# Fitting a minibinder to a carboxymuconolactone decarboxylase-like protein

How do you grip a helical surface that offers so little to hold? Our target is a carboxymuconolactone decarboxylase-like domain-containing protein from unclassified Deltaproteobacteria. At this site, small residues such as G12, A13 and A17 lie among the greasy V9, I46 and V50, with the acidic E38, E39, E42 and D56 around them. A partner has to cover the nonpolar surface while accommodating those charges.

Every structure and binding outcome you meet here comes from prediction, and none from measurement.

Here is the target: MEEKISVLVGIGASVTANCKPCLEFHAKKAREMGLKEEEIQEAIDIGLMVKKGSTDVMRGVIKRVMGRSDATEAYDRPLTCGGSSKTPSCC

And here is our starting binder, 81 residues long: SGFFKKDEALKIVKLIAKVATKIMKEQIKALDEAEKKAKDDGEKAEIIKAQKKALKEQLKAFEKGGVKVAEKNVKEMYDKE

Predicted complex (target, then binder):
């Protein structure tokens, strides 16, 4: 596999796994190699979509455990900080 | 979409999933070692144990169906173009 693809895969995987040191390492290497920022961003976007896969599986589990509730759809919607009191990280 | 074709992106998804699984397993191992080093500090050990449990559940959810759903998500991302 080409070193370019290996580094881009490393970036995506670092995002998927929430590993900041991994991401810093692979991103630094990508820039040293002269990879375009658009290529790096595309790898990040793919990594986020892979990470979303586990979130989507858990969303299904939540529906089954909590029953059929419209509150699950409310949790999926972007909320202003005043629209939900679940977490201060929204603010 | 700009630099990867859809078929290339789907192949990259599988590679990302494999490497991400490895990273998460290494993180769990590191937390195991950190927990052992903190066994004389009960509060620190409980925090590390909770972190380890959370990461194990994340890995389980990922392995349970994450790759198939991720392929769908990436396909949808490229189909928007």
């Amino acid at each position: 596999m080409e070193e370019k693809i290996s580094v881009l895969v490393g970036i995506g995987a670092s995002v998927t796994a929430n590993c900041k040191p991994c991401l810093e390492f692979h991103a630094k290497k990508a820039r040293e190699m002269g990879l375009k920022e658009e290529e790096i961003q595309e790898a990040i976007d793919i990594g986020l979509m892979v990470k979303k896969g586990s979130t989507d599986v858990m969303r299904g589990v939540i529906k089954r455990v909590m029953g059929r509730s419209d509150a699950t759809e409310a949790y999926d919607r972007p909320l202003t900080c005043g629209g939900s009191s679940k977490t201060p990280s929204c603010c | 979409s700009g630099f990867f074709k859809k078929d290339e992106a789907l192949k990259i998804v599988k590679l990302i999933a494999k490497v991400a699984t490895k990273i998460m397993k290494e993180q769990i191992k590191a937390l195991d070692e950190a927990e052992k080093k903190a066994k004389d500090d009960g509060e620190k050990a409980e925090i590390i144990k909770a972190q380890k449990k959370a990461l194990k559940e994340q890995l389980k959810a990922f392995e349970k169906g994450g790759v198939k759903v991720a392929e769908k998500n990436v396909k949808e991302m490229y189909d928007k173009e």

Its first helix lies across the small and greasy residues, its second and third reach the region around target V50, and its N-terminal loop runs past target E42. This design is our first running best. Mutations always refer to the binder.

## Trial 1: G2E and A9F

We begin with binder G2, which grazes target E42, and A9, which grazes target I46. Predicted binding by the G2E, A9F variant trails that of the running best, so we set it aside.

F9 does settle against target I46, but E2 finds no stable partner, and binder F3 and F4 lose their backbone hydrogen bonds to target E42. A new carboxylate may be unwelcome beside that acid, or the ring may displace the loop.

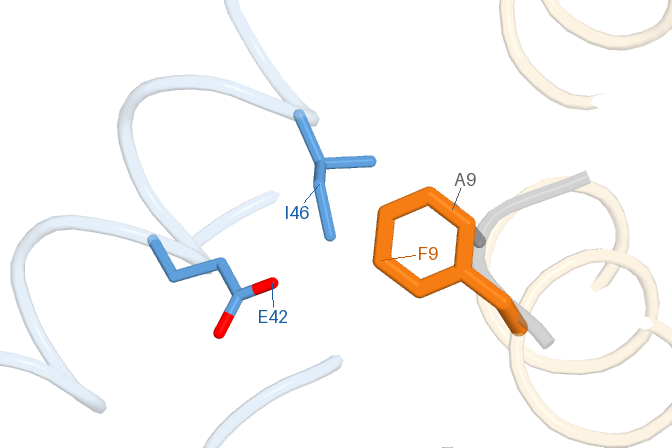
A9F near target E42 and I46, with the old side chain gray, the new one orange and target residues blue. Each close-up shows one of several predicted models, with close polar atoms joined by dashes; only those that persist from model to model count as bonds in the text.

## Trial 2: S1Q, L15K and V74T

Binder S1 has no lasting contact, L15 rests on target V9, and V74 on target M49. After these mutations, modelled binding is weaker, and we drop them.

Q1 brushes target E42 and K15 still reaches V9. Around target M49, however, T74 makes only faint contact, while binder M77 loses its packing and N73 its hydrogen bond. Making nonpolar contacts more polar is a plausible cost, though we cannot single out a mutation.

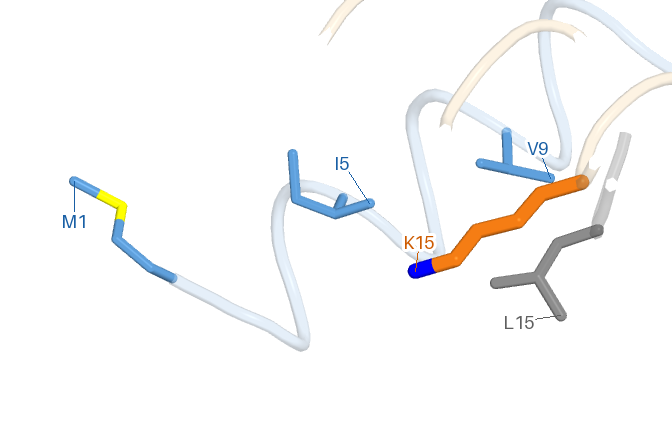
L15K with target M1, I5 and V9.

## Trial 3: F3R and F4N

Now consider the loop. Binder F3 lies along target K36, E38 and E39, F4 covers target L8, E42 and I46, and both backbones hydrogen-bond to E42. With F3R and F4N, the predicted hold on the target loosens, and neither is kept.

Both new residues fall out of steady contact, and binder Y78 loses its hydrogen bond to target E42. Arginine might seem suited to these acids, but nonpolar packing probably helps seat the loop.

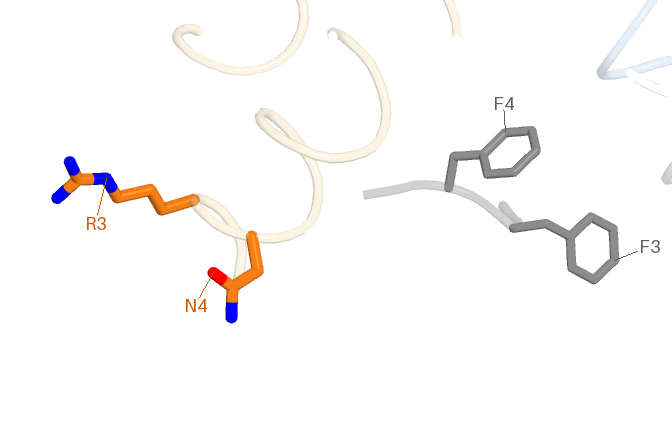
F4N and F3R, with the old binder laid onto the new pose and no target residue close enough to draw.

## Trial 4: F3L and A20L

Next, binder F3, along target K36, E38 and E39, changes together with A20, which sits against target A13 and T16. Computed binding by this variant falls far behind the running best, and we discard it.

No reliable pose emerges, so we have no contacts to read. Leucine may be too large for the space alanine occupies, but the two mutations remain entangled.

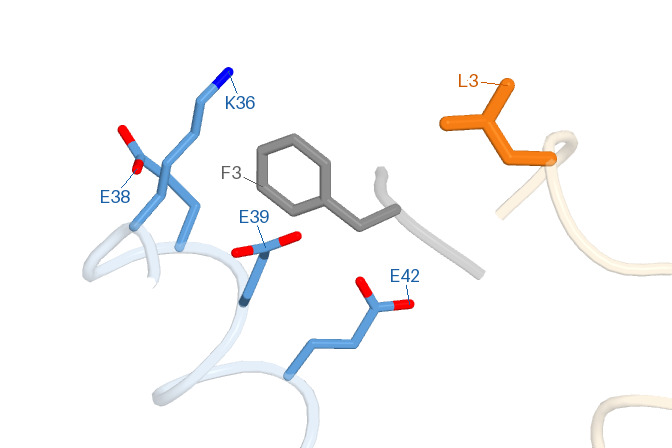
F3L with target K36, E38, E39 and E42, the variant laid onto the earlier design's pose.

## Trial 5: G2H

We return to binder G2, at the edge of target E42. Predicted binding after G2H is about the same, so the running best stands.

Histidine also just skims E42, suggesting that this position has room but little to grip. Elsewhere, binder N73 loses its hydrogen bond to the backbone of target M49.

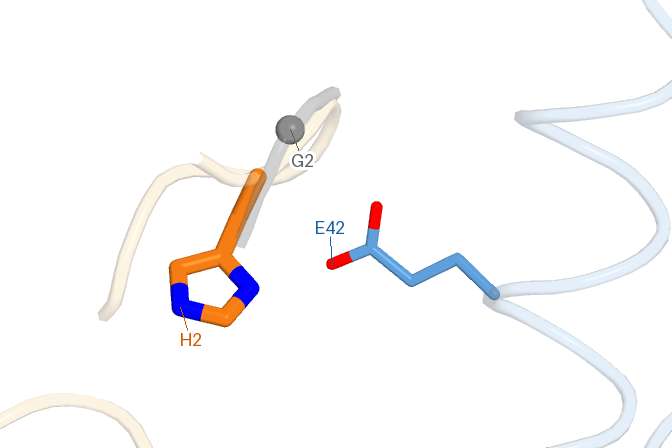
G2H beside target E42.

## Trial 6: I16L

Binder I16 sits amid target V9, G12, A13, I46 and V50. With I16L, the modelled hold loosens dramatically, and isoleucine stays.

The complex no longer has a trustworthy pose. Notice that these side chains are isomers: only the branch moves. We can infer that this spot demands a particular shape as well as hydrophobicity.

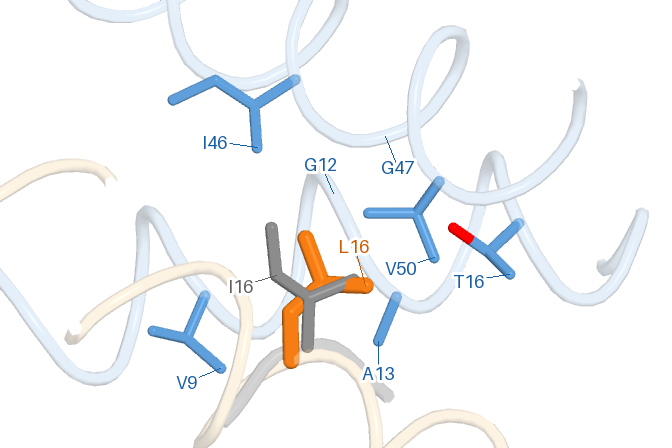
I16L among target V9, G12, A13, T16, I46, G47 and V50.

## Trial 7: V69Q

On the third helix, binder V69 touches target G53 and D56. Predicted binding by the V69Q variant surpasses that of the running best, and we carry it forward.

Glutamine keeps those contacts and extends to target V57, although binder N73 loses its hydrogen bond to the target M49 backbone. A longer chain with a polar tip plausibly suits a patch where aspartate adjoins valine.

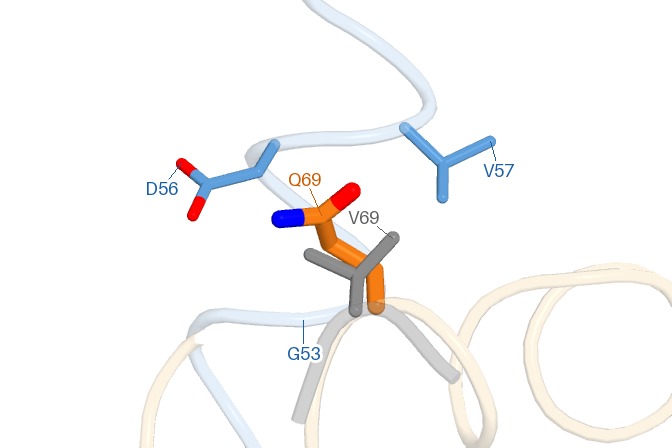
V69Q with target G53, D56 and V57.

## Trial 8: F4V, I23Y and Q27F

Binder F4 covers target L8, E42 and I46; I23 meets target A13, A17, C19 and C22; and Q27 hydrogen-bonds to the backbone of target A17. Computed binding after these mutations is much weaker, so we leave them behind.

The placement becomes uncertain. Shrinking F4, crowding position 23 or removing the amide at 27 could each contribute.

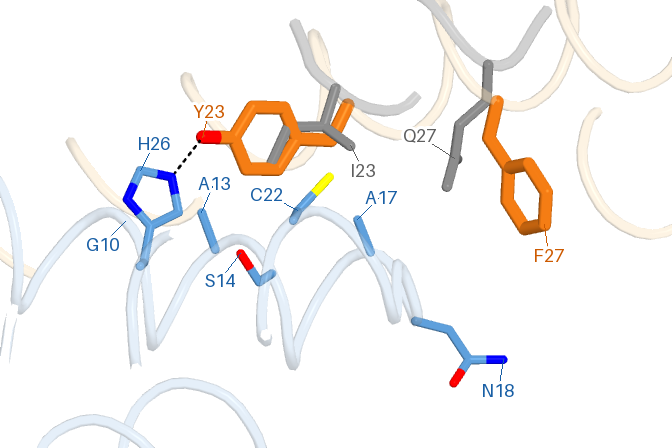
I23Y and Q27F near target G10, A13, S14, A17, N18, C22 and H26.

## Trial 9: F3V

In the running best, binder F3 lies against target E38 and E39, its backbone bonded to E42. With F3V, the predicted hold is essentially unchanged, and we do not adopt it here.

Valine preserves all these interactions. Apparently the aromatic ring is dispensable at this position.

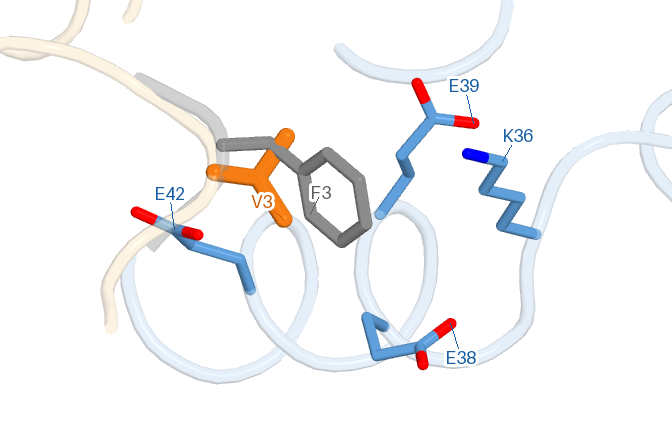
F3V with target K36, E38, E39 and E42.

## Trial 10: F4A, Q27I and N73E

Again we have binder F4, on target L8, E42 and I46, and Q27, bonded to the target A17 backbone. They are joined by N73, which touches target M49 and hydrogen-bonds to D56. Modelled binding by this variant trails the running best badly, and it is rejected.

There is no dependable pose. The mutations remove a ring and a hydrogen-bonding amide, and may put an acid beside target D56. Any of these could matter.

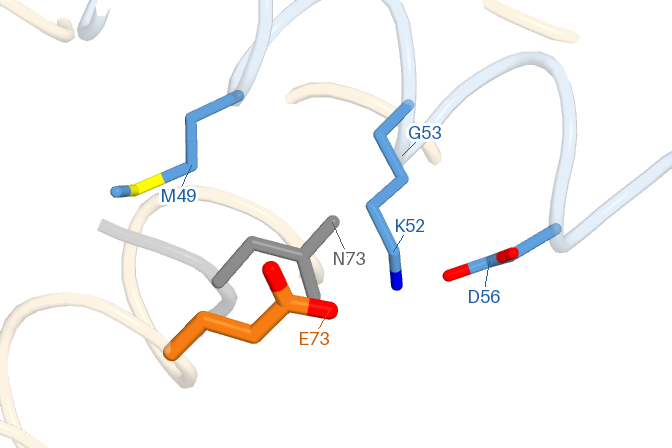
N73E near target M49, K52, G53 and D56.

## Trial 11: I16W and I23Y

Binder I16 nestles between target V9, G12, A13, I46 and V50, while I23 lies over target A13, A17, C19 and C22. Predicted binding after both mutations is far weaker, and the isoleucines remain.

The binder cannot be placed with confidence. Large rings may prevent the helix from approaching closely, consistent with the shape sensitivity seen with I16L, although neither mutation is isolated.

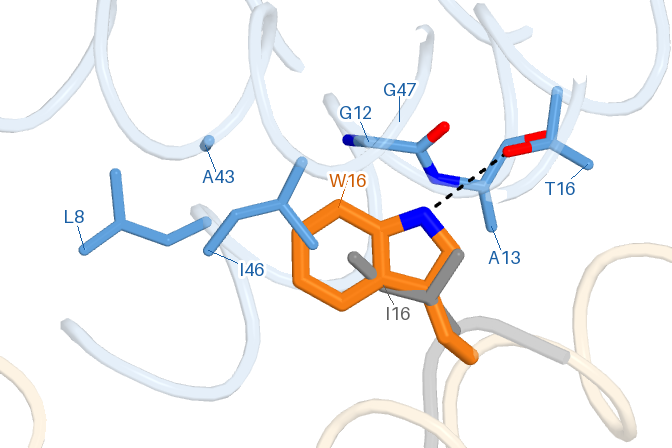
I16W among target L8, G12, A13, T16, A43, I46 and G47.

## Trial 12: V13A

Binder V13 leans on target V50. With V13A, the computed hold stays about the same, as does our choice of running best.

Alanine only grazes target I46 and V50, but binder I16 gains contact with target G47. Perhaps that gain offsets the lost bulk.

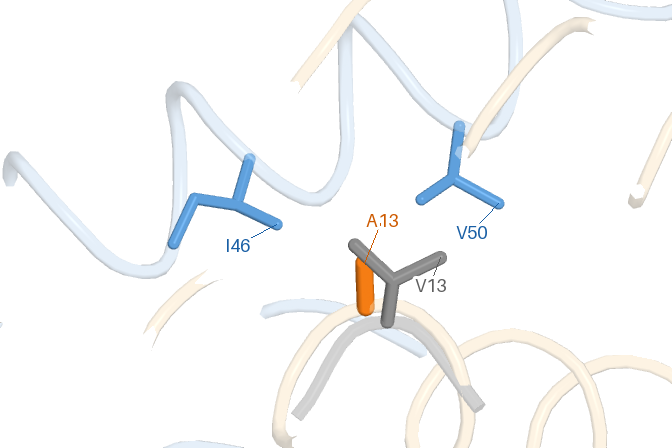
V13A with target I46 and V50.

## Trial 13: Q27Y

Binder Q27 hydrogen-bonds to the backbone of target A17. Predicted binding by the Q27Y variant falls short of the running best, so we keep glutamine.

Tyrosine gives up that bond and merely brushes target N18, while binder I23 loses target C19 and C22. Binder Q58 gains a hydrogen bond to the target T16 backbone, and binder F62 reaches target S54, but these seemingly do not compensate.

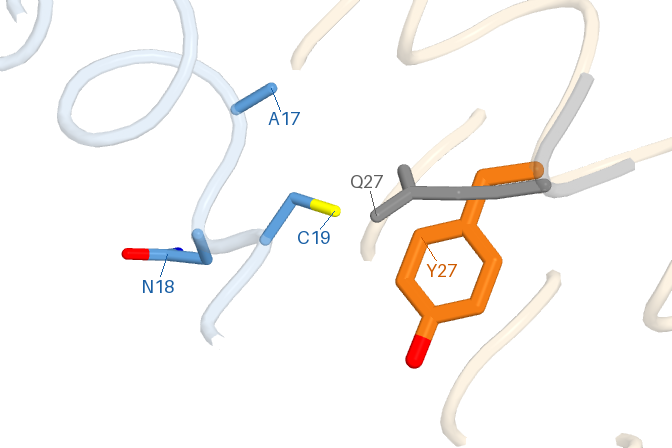
Q27Y near target A17, N18 and C19.

## Trial 14: G2H and A61V

Binder G2 skims target E42, and A61, on the second helix, has no steady contact. Modelled binding after this pair is stronger, and it becomes the running best.

H2 remains peripheral, whereas V61 reaches target S54 and V57, and binder Q69 lets go of V57. Since G2H alone made little difference earlier, valine filling a gap is a reasonable guess, but A61V is never tested alone.

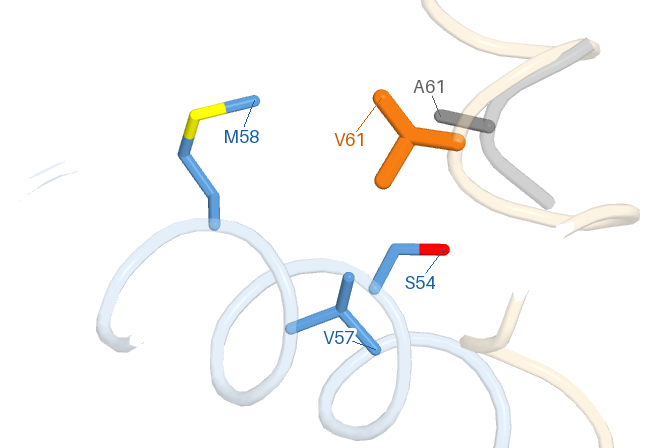
A61V with target S54, V57 and M58.

## Trial 15: F62W

Next door, binder F62 rests against target T16 and V50. With F62W, the predicted hold loosens sharply, and phenylalanine stays.

Tryptophan touches the same residues, while binder V61 loses target S54. The larger ring may disturb the fit, but the contacts hardly explain so large a drop.

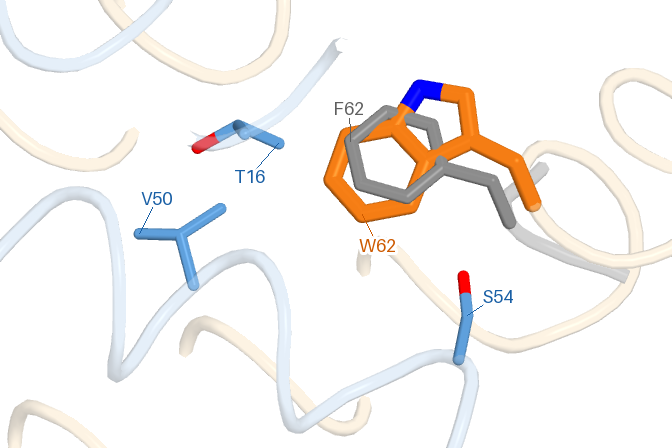
F62W with target T16, V50 and S54.

## Trial 16: F3V, V13A and Q58E

Binder F3 now touches target K4 and E39, with its backbone bonded to E42. Binder V13 meets target V50, and Q58 has no stable partner. Computed binding by this variant exceeds that of the running best, and all three mutations go forward.

V3 keeps the backbone bond and touches target E38. Binder A13 grazes target I46 and V50, and E58 grazes target N18. Meanwhile binder F4 adds target E39, and I16 adds target G47. Smaller side chains may let their neighbors settle closer, but F3V and V13A were each neutral earlier and Q58E is never isolated, so the credit stays with the combination.

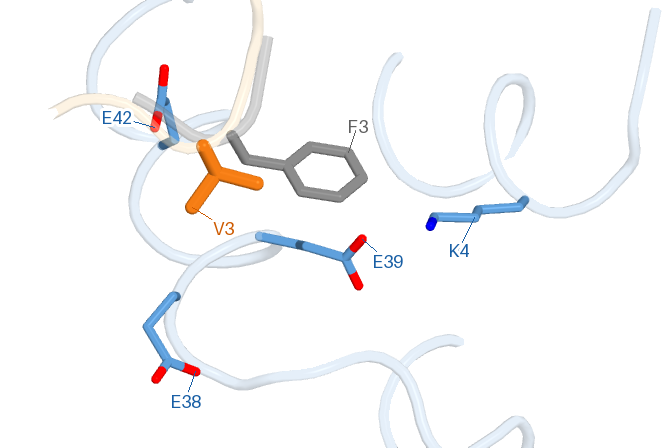
F3V with target K4, E38, E39 and E42.

## Trial 17: K18D

Binder K18, on the first helix, makes no sustained contact with the target. Predicted binding after K18D is about the same, and we retain lysine.

Aspartate makes none either, which probably explains why reversing the charge matters so little. Binder N73 regains its hydrogen bond to the target M49 backbone, without evident benefit.

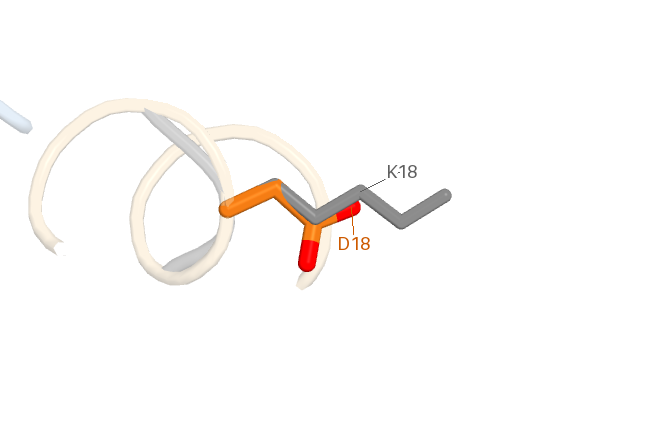
K18D, with no target residue close enough to draw.

## Trial 18: V3N, F4H and N73K

Binder V3 touches target E38, F4 covers target L8, E39, E42 and I46, and both backbones bond to E42. Binder N73 hydrogen-bonds to target D56. With these mutations, the modelled hold loosens greatly, and we keep none.

The pose shifts, and N3 and H4 lose steady contact. K73 lies against target M49 without bonding to D56, which binder Q69 also leaves. A polar loop again seems to detach, though the lysine may share responsibility.

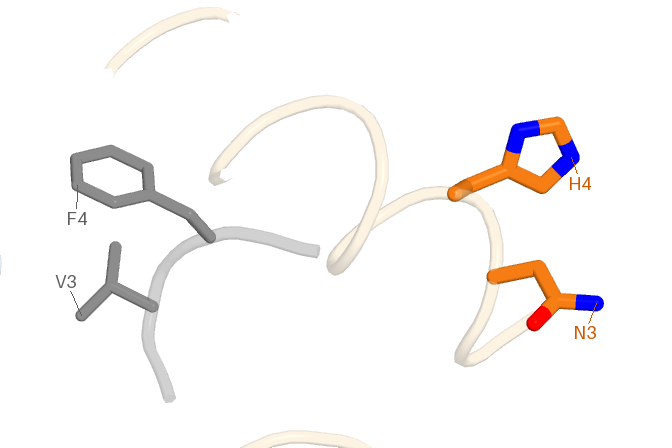
F4H and V3N, with the old binder laid onto the new pose and no target residue close enough to draw.

## What this target wants

The overall best comes from trial 16 and carries G2H, F3V, V13A, Q58E, A61V and V69Q. Its predicted binding is far better than the starting design's, with a confidently modelled interface.

Here is its sequence: SHVFKKDEALKIAKLIAKVATKIMKEQIKALDEAEKKAKDDGEKAEIIKAQKKALKEELKVFEKGGVKQAEKNVKEMYDKE

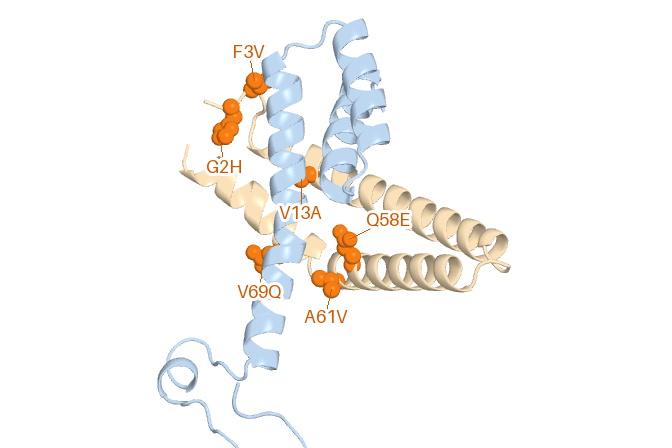
The final complex, with the target pale blue, the binder pale orange and side chains that differ from the start as orange spheres.

The predictions favor a closely fitted nonpolar core: binder I16 among target V9, G12, A13, I46 and V50, and binder F62 against target T16 and V50. Small A20 and aliphatic I23 continue that surface along target A13, though their replacements appear only in combinations.

In the loop, they favor F4 over target L8 and I46, with valine or phenylalanine at binder position 3 and backbone hydrogen bonds to target E42. At the rim, they favor glutamine at binder positions 27 and 69. The best design also places V61 against target S54 and V57, and keeps hydrogen bonds from binder N73 to target D56 and from binder Y78 to target E42.

What should you avoid? The predictions argue against making loop positions 3 and 4 both polar, putting tyrosine at 27, and enlarging or reshaping the core, where even exchanging isoleucine for leucine is costly.